Researcher: The target is an ADF-H domain-containing protein from Autobranchia, possibly a single domain of it: MAQNVQVCEVPQEVVDKLKKFRFRKEKNIAAIMLKVEKKTMKIIIEEEFDDCTIDELQAELPASQPRYLVISYVRHHDDGRVSYPLCFVFSSPVGCHPEQQMMYAGSVLCLIQTLGLTKTFDIRNPEEFDEEWLLQQLGKV

The starting design is a 75-residue minibinder: GKEKEKKKEKRKARRERKKKLRKYRKILPKDYVDAMYALRRFLYEKLLASGKYSEEEIEDLADDVVVQAAERLLQ

Computed backbone of the complex, before any changes:
Amino acid sequence: MAQNVQVCEVPQEVVDKLKKFRFRKEKNIAAIMLKVEKKTMKIIIEEEFDDCTIDELQAELPASQPRYLVISYVRHHDDGRVSYPLCFVFSSPVGCHPEQQMMYAGSVLCLIQTLGLTKTFDIRNPEEFDEEWLLQQLGKV
Amino acid sequence: GKEKEKKKEKRKARRERKKKLRKYRKILPKDYVDAMYALRRFLYEKLLASGKYSEEEIEDLADDVVVQAAERLLQ
Repeated sequence: MAQNVQVCEVPQEVVDKLKKFRFRKEKNIAAIMLKVEKKTMKIIIEEEFDDCTIDELQAELPASQPRYLVISYVRHHDDGRVSYPLCFVFSSPVGCHPEQQMMYAGSVLCLIQTLGLTKTFDIRNPEEFDEEWLLQQLGKV
Repeated sequence: GKEKEKKKEKRKARRERKKKLRKYRKILPKDYVDAMYALRRFLYEKLLASGKYSEEEIEDLADDVVVQAAERLLQ
């Protein structure tokens, strides 16, 4: 099945890291930025962010290169409940090289299945990625 | 029964993928179409080297990934 085909390999160390990230105990926003390493065609962790804001994550997204973000968000509901959704964002800016965009786009399904991610969103420019947008997307799901 | 239905479902899925590929190759810019072929070639070679799949399976798997990648970029 196409969902089991790894366009880009997801090393076990990345899988294990994301499992630990999912069950983190901290009550703050955190994220892991992933990229495809061109020489190996593997998914690698480019950077980890702890106790950050969505605006800070937006500033870290390249304007002309694709990236994946896995975000542990802190969502305050109207009834006072607090939840910690694990969100996946595929940033595919319009200026990127088409082969690079296609490689990243082709890897999304296998990646989210392998990492067990269900809240998935796409952006076509970093400027649209902000907290208001994220909350709107989470309200739709 | 189940063998015939699985085979019929595979053939139907293959036809739908081929229709989508023809459509996307017509509407996407040339450099994106070139990227679709590059991705397909990469997957074909990777899956062939794995030794796990028949050529028919490789064709179906590669096309399915390429269709889904193109659709994601078109949305």

What does the site look like?

Modeller: All structures and binding outcomes here are computed, and none is measured. The binder's second and third helices cover a largely hydrophobic helical stretch of the target, P98 to L109. They also reach the target's N-terminal loop, including V5 and V7, and its strand residues M41, F90 and D122. Each variant is compared with the baseline, the best design so far.

Researcher: What does L73F do? Binder L73 touches target Q101, M102 and A105, with a backbone hydrogen bond to R124.

Modeller: Predicted binding is reduced. F73 keeps only Q101, and binder A69 loses target M102. The ring probably fits poorly where leucine nestles against the helix.

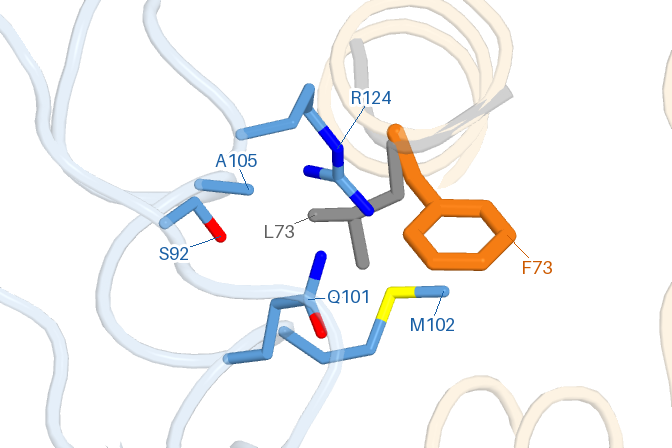
L73F beside target Q101, M102, A105 and R124, with the old side chain gray, the new one orange and target residues blue. The close-ups each come from a single predicted structure, whose polar contacts are dashed; the discussion ignores those that don't recur across predictions.

Researcher: And F42A+L43M+R72K? F42 covers target V7, M41 and M103, and L43 meets V7. R72 lies against F90, A105 and V108 and forms a salt bridge with D122.

Modeller: This is a poorer predicted binder. K72 keeps the salt bridge and M43 adds target Q6, but A42 falls out of contact. Losing the ring may be the cost, though the substitutions aren't separated.

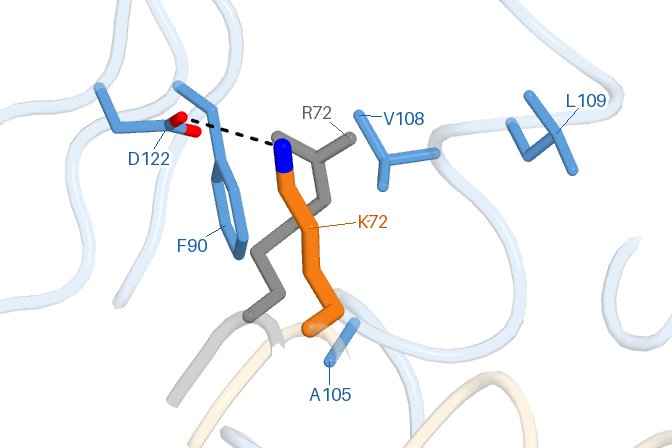
R72K with target F90, A105, V108 and D122.

Researcher: What about A38F, where the alanine touches target E99?

Modeller: Predicted binding is improved, and this becomes the baseline. F38 keeps E99 and takes over target M103 from binder L39. The larger side chain likely covers that methionine better.

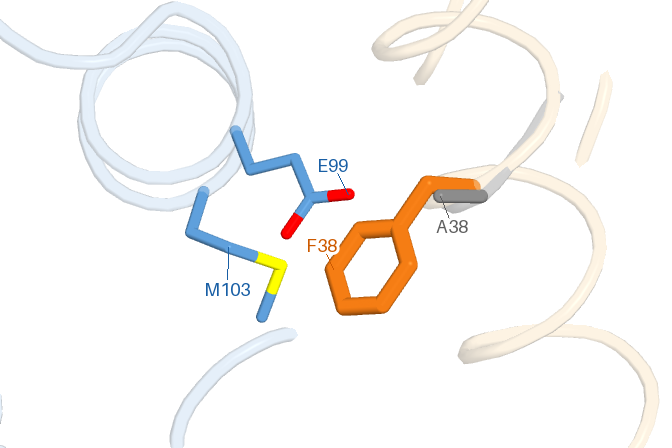
A38F with target E99 and M103.

Researcher: Take A35L+M36F+R72G. A35 sits against target P98, E99 and M102, M36 against M102, and R72 bridges to D122.

Modeller: That is computed to be strongly unfavorable, and no reliable binding arrangement emerges. Crowding around target M102, loss of the salt bridge or a glycine-weakened helix could each contribute.

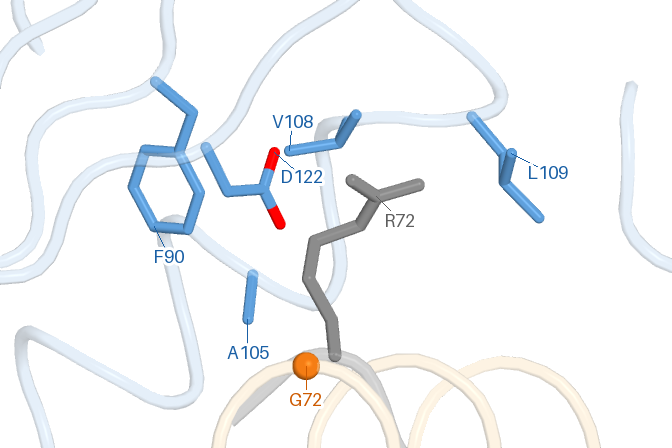
R72G, with the variant laid onto the earlier design's pose, near target F90, V108 and D122.

Researcher: How does R25Y+F38A+K46R fare? R25 is off the interface, F38 covers target E99 and M103, and K46 hydrogen-bonds to the backbone of Q6 and V7.

Modeller: Predicted binding is reduced. Y25 stays clear of the target and R46 keeps the hydrogen bonds, while A38 only grazes E99. Undoing the earlier gain at 38 is a plausible cause.

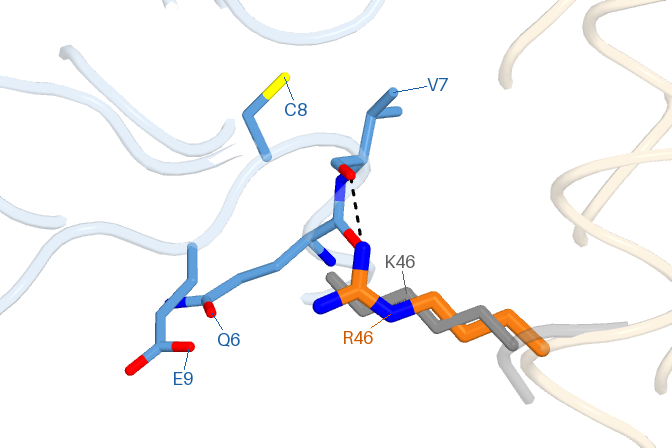
K46R with target Q6 and V7.

Researcher: And L61Q+Q68N? L61 touches target V5, and Q68 touches L109.

Modeller: The pair gives a better predicted binder and is carried forward. Both new residues keep the same partners, so the contacts don't explain the gain.

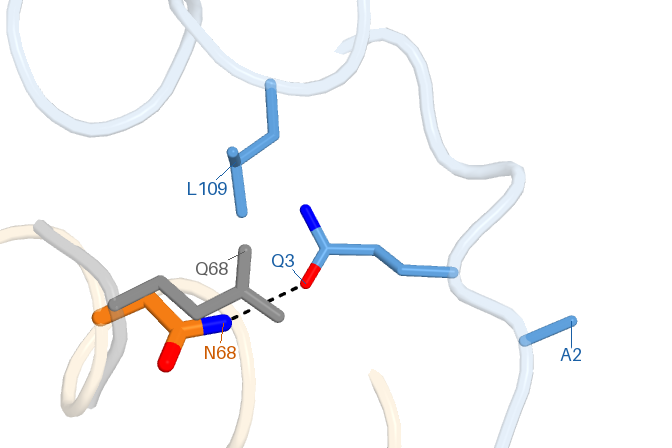
Q68N with target A2, Q3 and L109.

Researcher: What happens with R72Y, replacing the arginine that pairs with target D122?

Modeller: It is computed to be unfavorable. Y72 still touches target F90, A105 and D122 and gains a backbone hydrogen bond to R124, but loses V108 and the salt bridge. A neutral ring apparently cannot replace the charge pair.

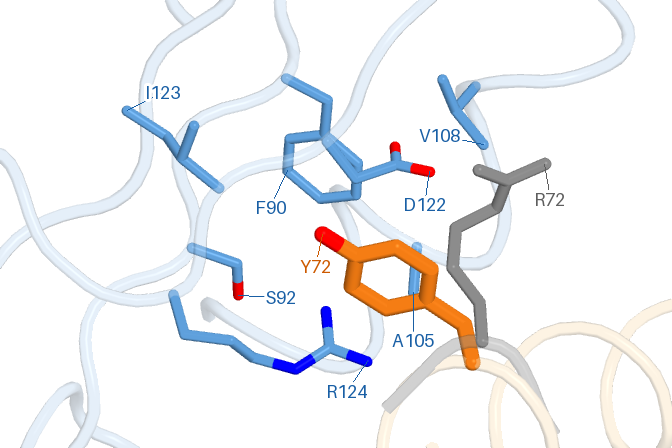
R72Y with target F90, A105, V108, D122 and R124.

Researcher: Consider D31E+F42I. D31 touches target P98, and F42 spans V7, M41 and M103.

Modeller: Predicted binding is essentially unchanged, so the baseline stays. E31 keeps P98, while I42 has no lasting partner. Binder L39 picks up target V7 and L43 picks up V5, which may compensate.

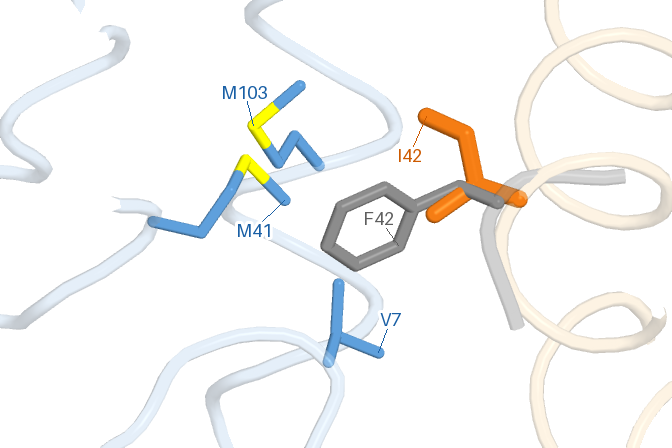
F42I with target V7, M41 and M103.

Researcher: What about L43F+Q61D+N68T? These binder residues meet target V7, V5 and L109, respectively.

Modeller: Predicted binding is sharply reduced. F43 reaches target M1, V5 and V7, and D61 hydrogen-bonds to the backbone of M1 and A2, but D61 leaves V5 and T68 leaves L109. Those losses, or a charge near a hydrophobic patch, may outweigh the new contacts.

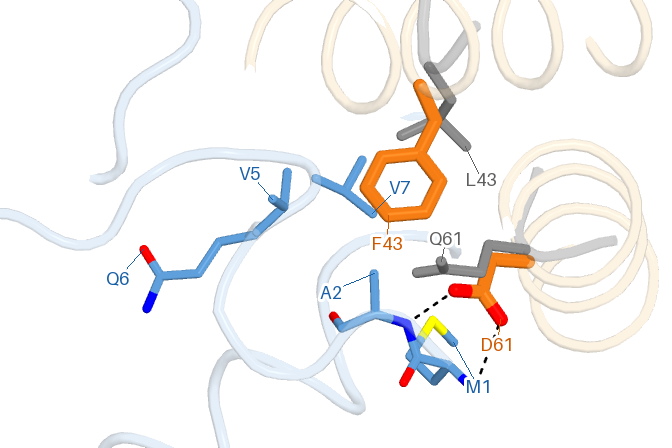
L43F and Q61D with target M1, A2, V5 and V7.

Researcher: And A69L+L73I? A69 faces target A105, while L73 contacts Q101, M102, A105 and R124.

Modeller: It is a much poorer predicted binder, with no dependable placement on the target. Leucine may be too large at 69, or isoleucine's branching may misfit at 73.

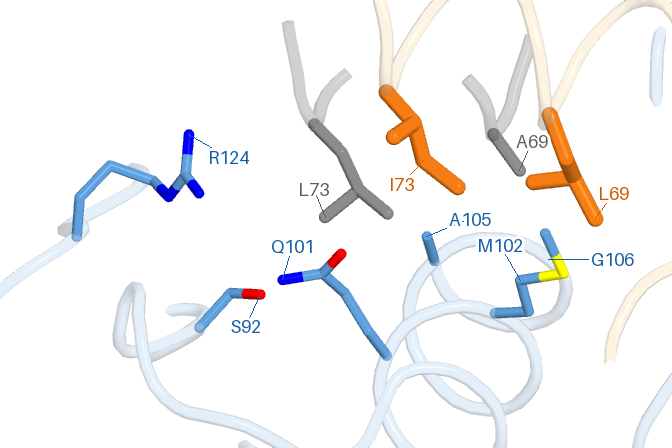
L73I and A69L with target Q101, M102, A105 and R124.

Researcher: What does D64Q do? In this baseline, D64 has no persistent partner on the target.

Modeller: It is computed to be favorable and joins the baseline. Q64 touches target M1, and binder Q61 gains a hydrogen bond to the backbone of N4, though V65 loses G106. A longer, neutral side chain may suit the target's N-terminus better.

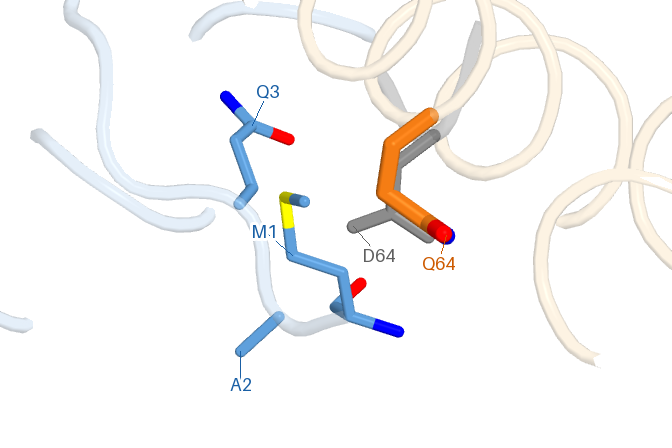
D64Q with target M1, A2 and Q3.

Researcher: Take D31P+Y32M+A69S. D31 and Y32 touch target P98, Y32 also hydrogen-bonds to Q101, and A69 faces A105.

Modeller: Predicted binding stays about level, and the variant is set aside. P31 only brushes P98, M32 trades Q101 for M102, and binder Q61 loses its bond to N4. S69 hydrogen-bonds to the backbone of target M102 and G106, perhaps offsetting those losses.

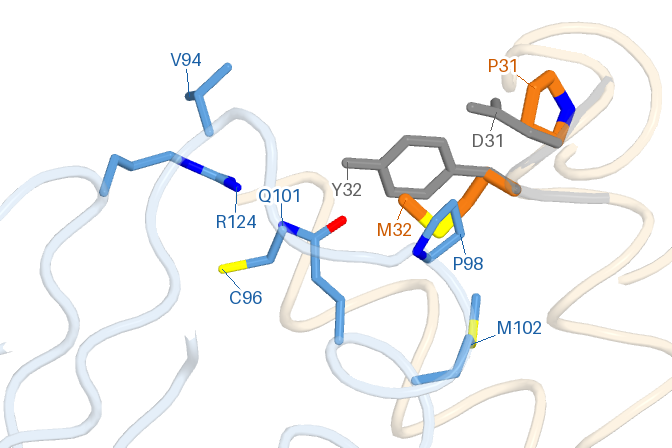
Y32M and D31P with target P98, Q101 and M102.

Researcher: And F38M, replacing the ring over target E99 and M103?

Modeller: It is an equivalent predicted binder, so F38 stays. M38 keeps both partners, suggesting that aromaticity is unnecessary here.

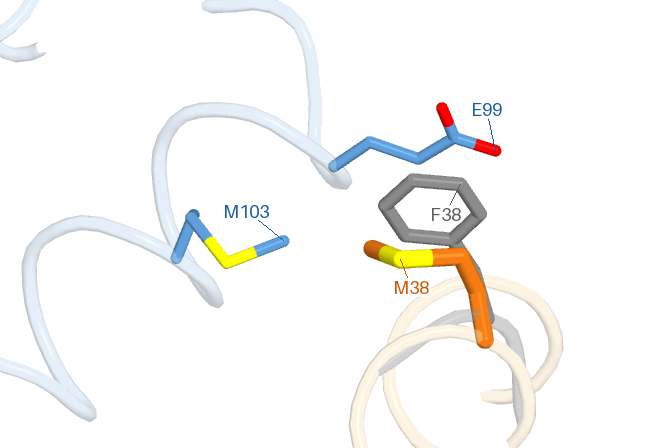
F38M with target E99 and M103.

Researcher: What about F38N+Q64E+A70T? F38 covers target E99 and M103, Q64 touches M1, and A70 grazes M102.

Modeller: The combination is computed to be roughly neutral and isn't kept. T70 stays peripheral, E64 loses M1, and binder Q61 loses N4 and V5. N38 hydrogen-bonds to target E99 while binder L39 regains M103, which may balance the losses.

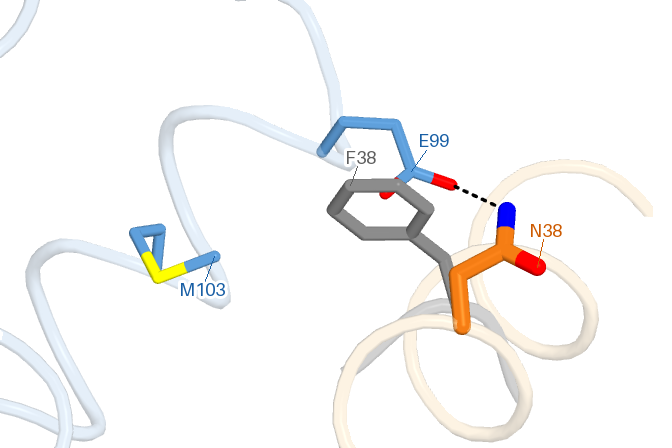
F38N with target E99 and M103.

Researcher: How about L48K+Q61F+A70M? L48 is off the interface, Q61 touches target V5 and bonds to N4's backbone, and A70 grazes M102.

Modeller: Predicted binding is improved, and all three enter the baseline. F61 lies against target M1, A2 and V5, and binder Y53 gains M1 as Q64 loses it. K48 and M70 add little direct contact, so a hydrophobic cluster around F61 is the likeliest reason, although that substitution isn't isolated.

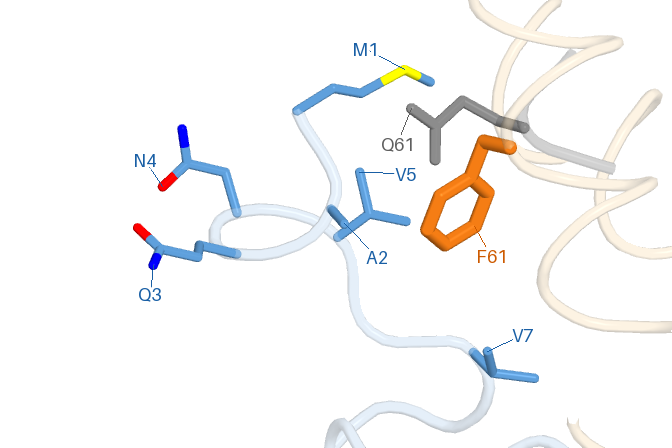
Q61F with target M1, A2, N4 and V5.

Researcher: And K46Q, where the lysine hydrogen-bonds to the backbone of target Q6 and V7?

Modeller: That makes a poorer predicted binder. Q46 loses both bonds, and binder Y53 loses target M1. Lysine and arginine both reach that backbone, so length and positive charge probably matter.

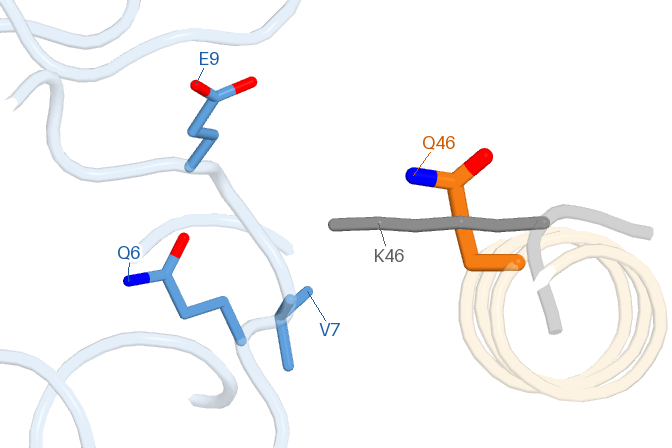
K46Q with target Q6, V7 and E9.

Researcher: What does F42L do? F42 now rests against target M41 and M103.

Modeller: Predicted binding is reduced. L42 only skims M41, and binder V65 loses target V7. Leucine seems to underfill the space, without the compensating contacts seen in the isoleucine variant.

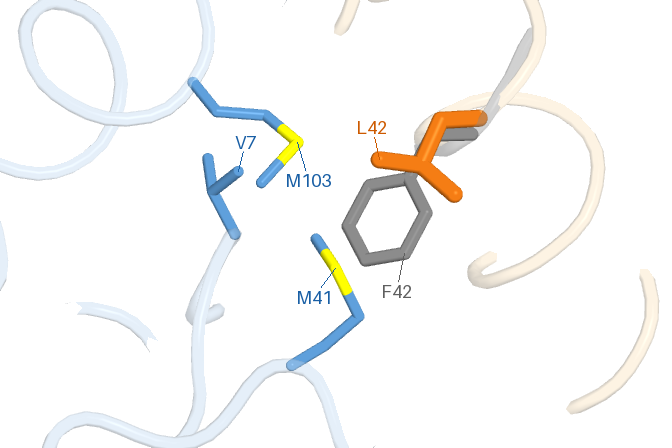
F42L with target V7, M41 and M103.

Researcher: And Y53W+V66I+L73V? Y53 touches target M1 and V5, and V66 grazes M102. L73 contacts F90, Q101, M102 and A105, with its backbone bond to R124.

Modeller: This is computed to be unfavorable. W53 adds target A2 and I66 stays marginal, but V73 has only faint contacts. Binder M36 also loses M102, F61 loses M1, and K46 loses its bond to V7. Valine may be too short, though the other substitutions could contribute.

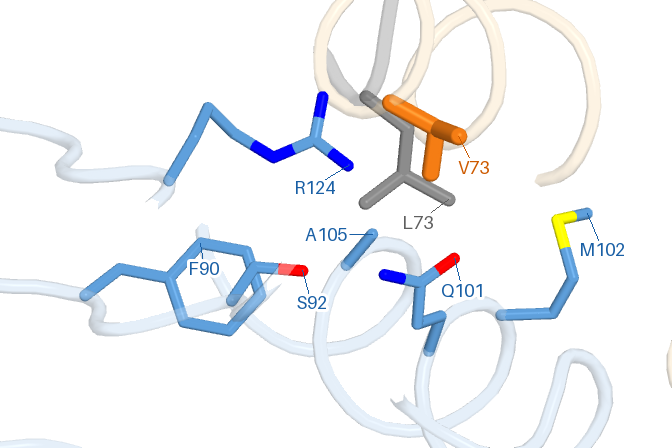
L73V with target F90, Q101, M102, A105 and R124.

Researcher: Which design is best overall?

Modeller: The one carrying A38F+L48K+L61F+D64Q+Q68N+A70M relative to the start. It is a far better predicted binder, with a confidently modelled interface: GKEKEKKKEKRKARRERKKKLRKYRKILPKDYVDAMYFLRRFLYEKLKASGKYSEEEIEDFADQVVVNAMERLLQ

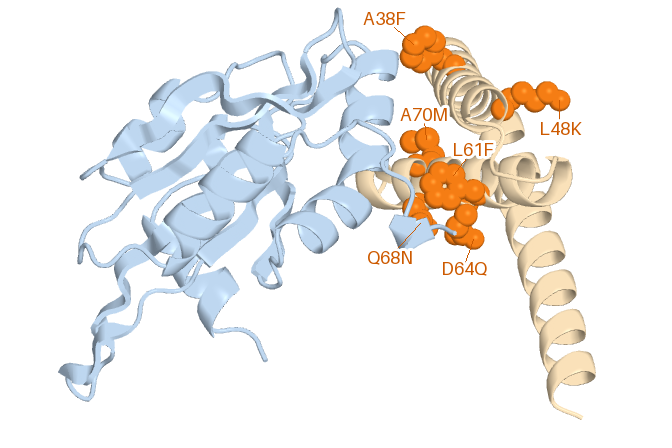
The final complex, with the target pale blue, the binder pale orange and side chains that differ from the start as orange spheres.

Researcher: What does this target want from a binder?

Modeller: The predictions favor hydrophobic cover, held by a few polar anchors. Against the target's helical stretch, they favor phenylalanine or methionine at binder 38, phenylalanine at 42 and leucine at 73. Small residues at 35 and 69 look safest, though larger ones appear only in combinations. At the target's N-terminus, they favor F61 alongside Y53, with glutamine over aspartate at 64. The anchors are a long, positive side chain at 46 for the backbone of target Q6 and V7, and arginine at 72 for target D122.

They disfavor neutralizing either anchor, returning 38 to alanine, or replacing L73. Shrinking F42 is risky, as is a negative charge at 61, and extra contacts alone do not ensure better predicted binding.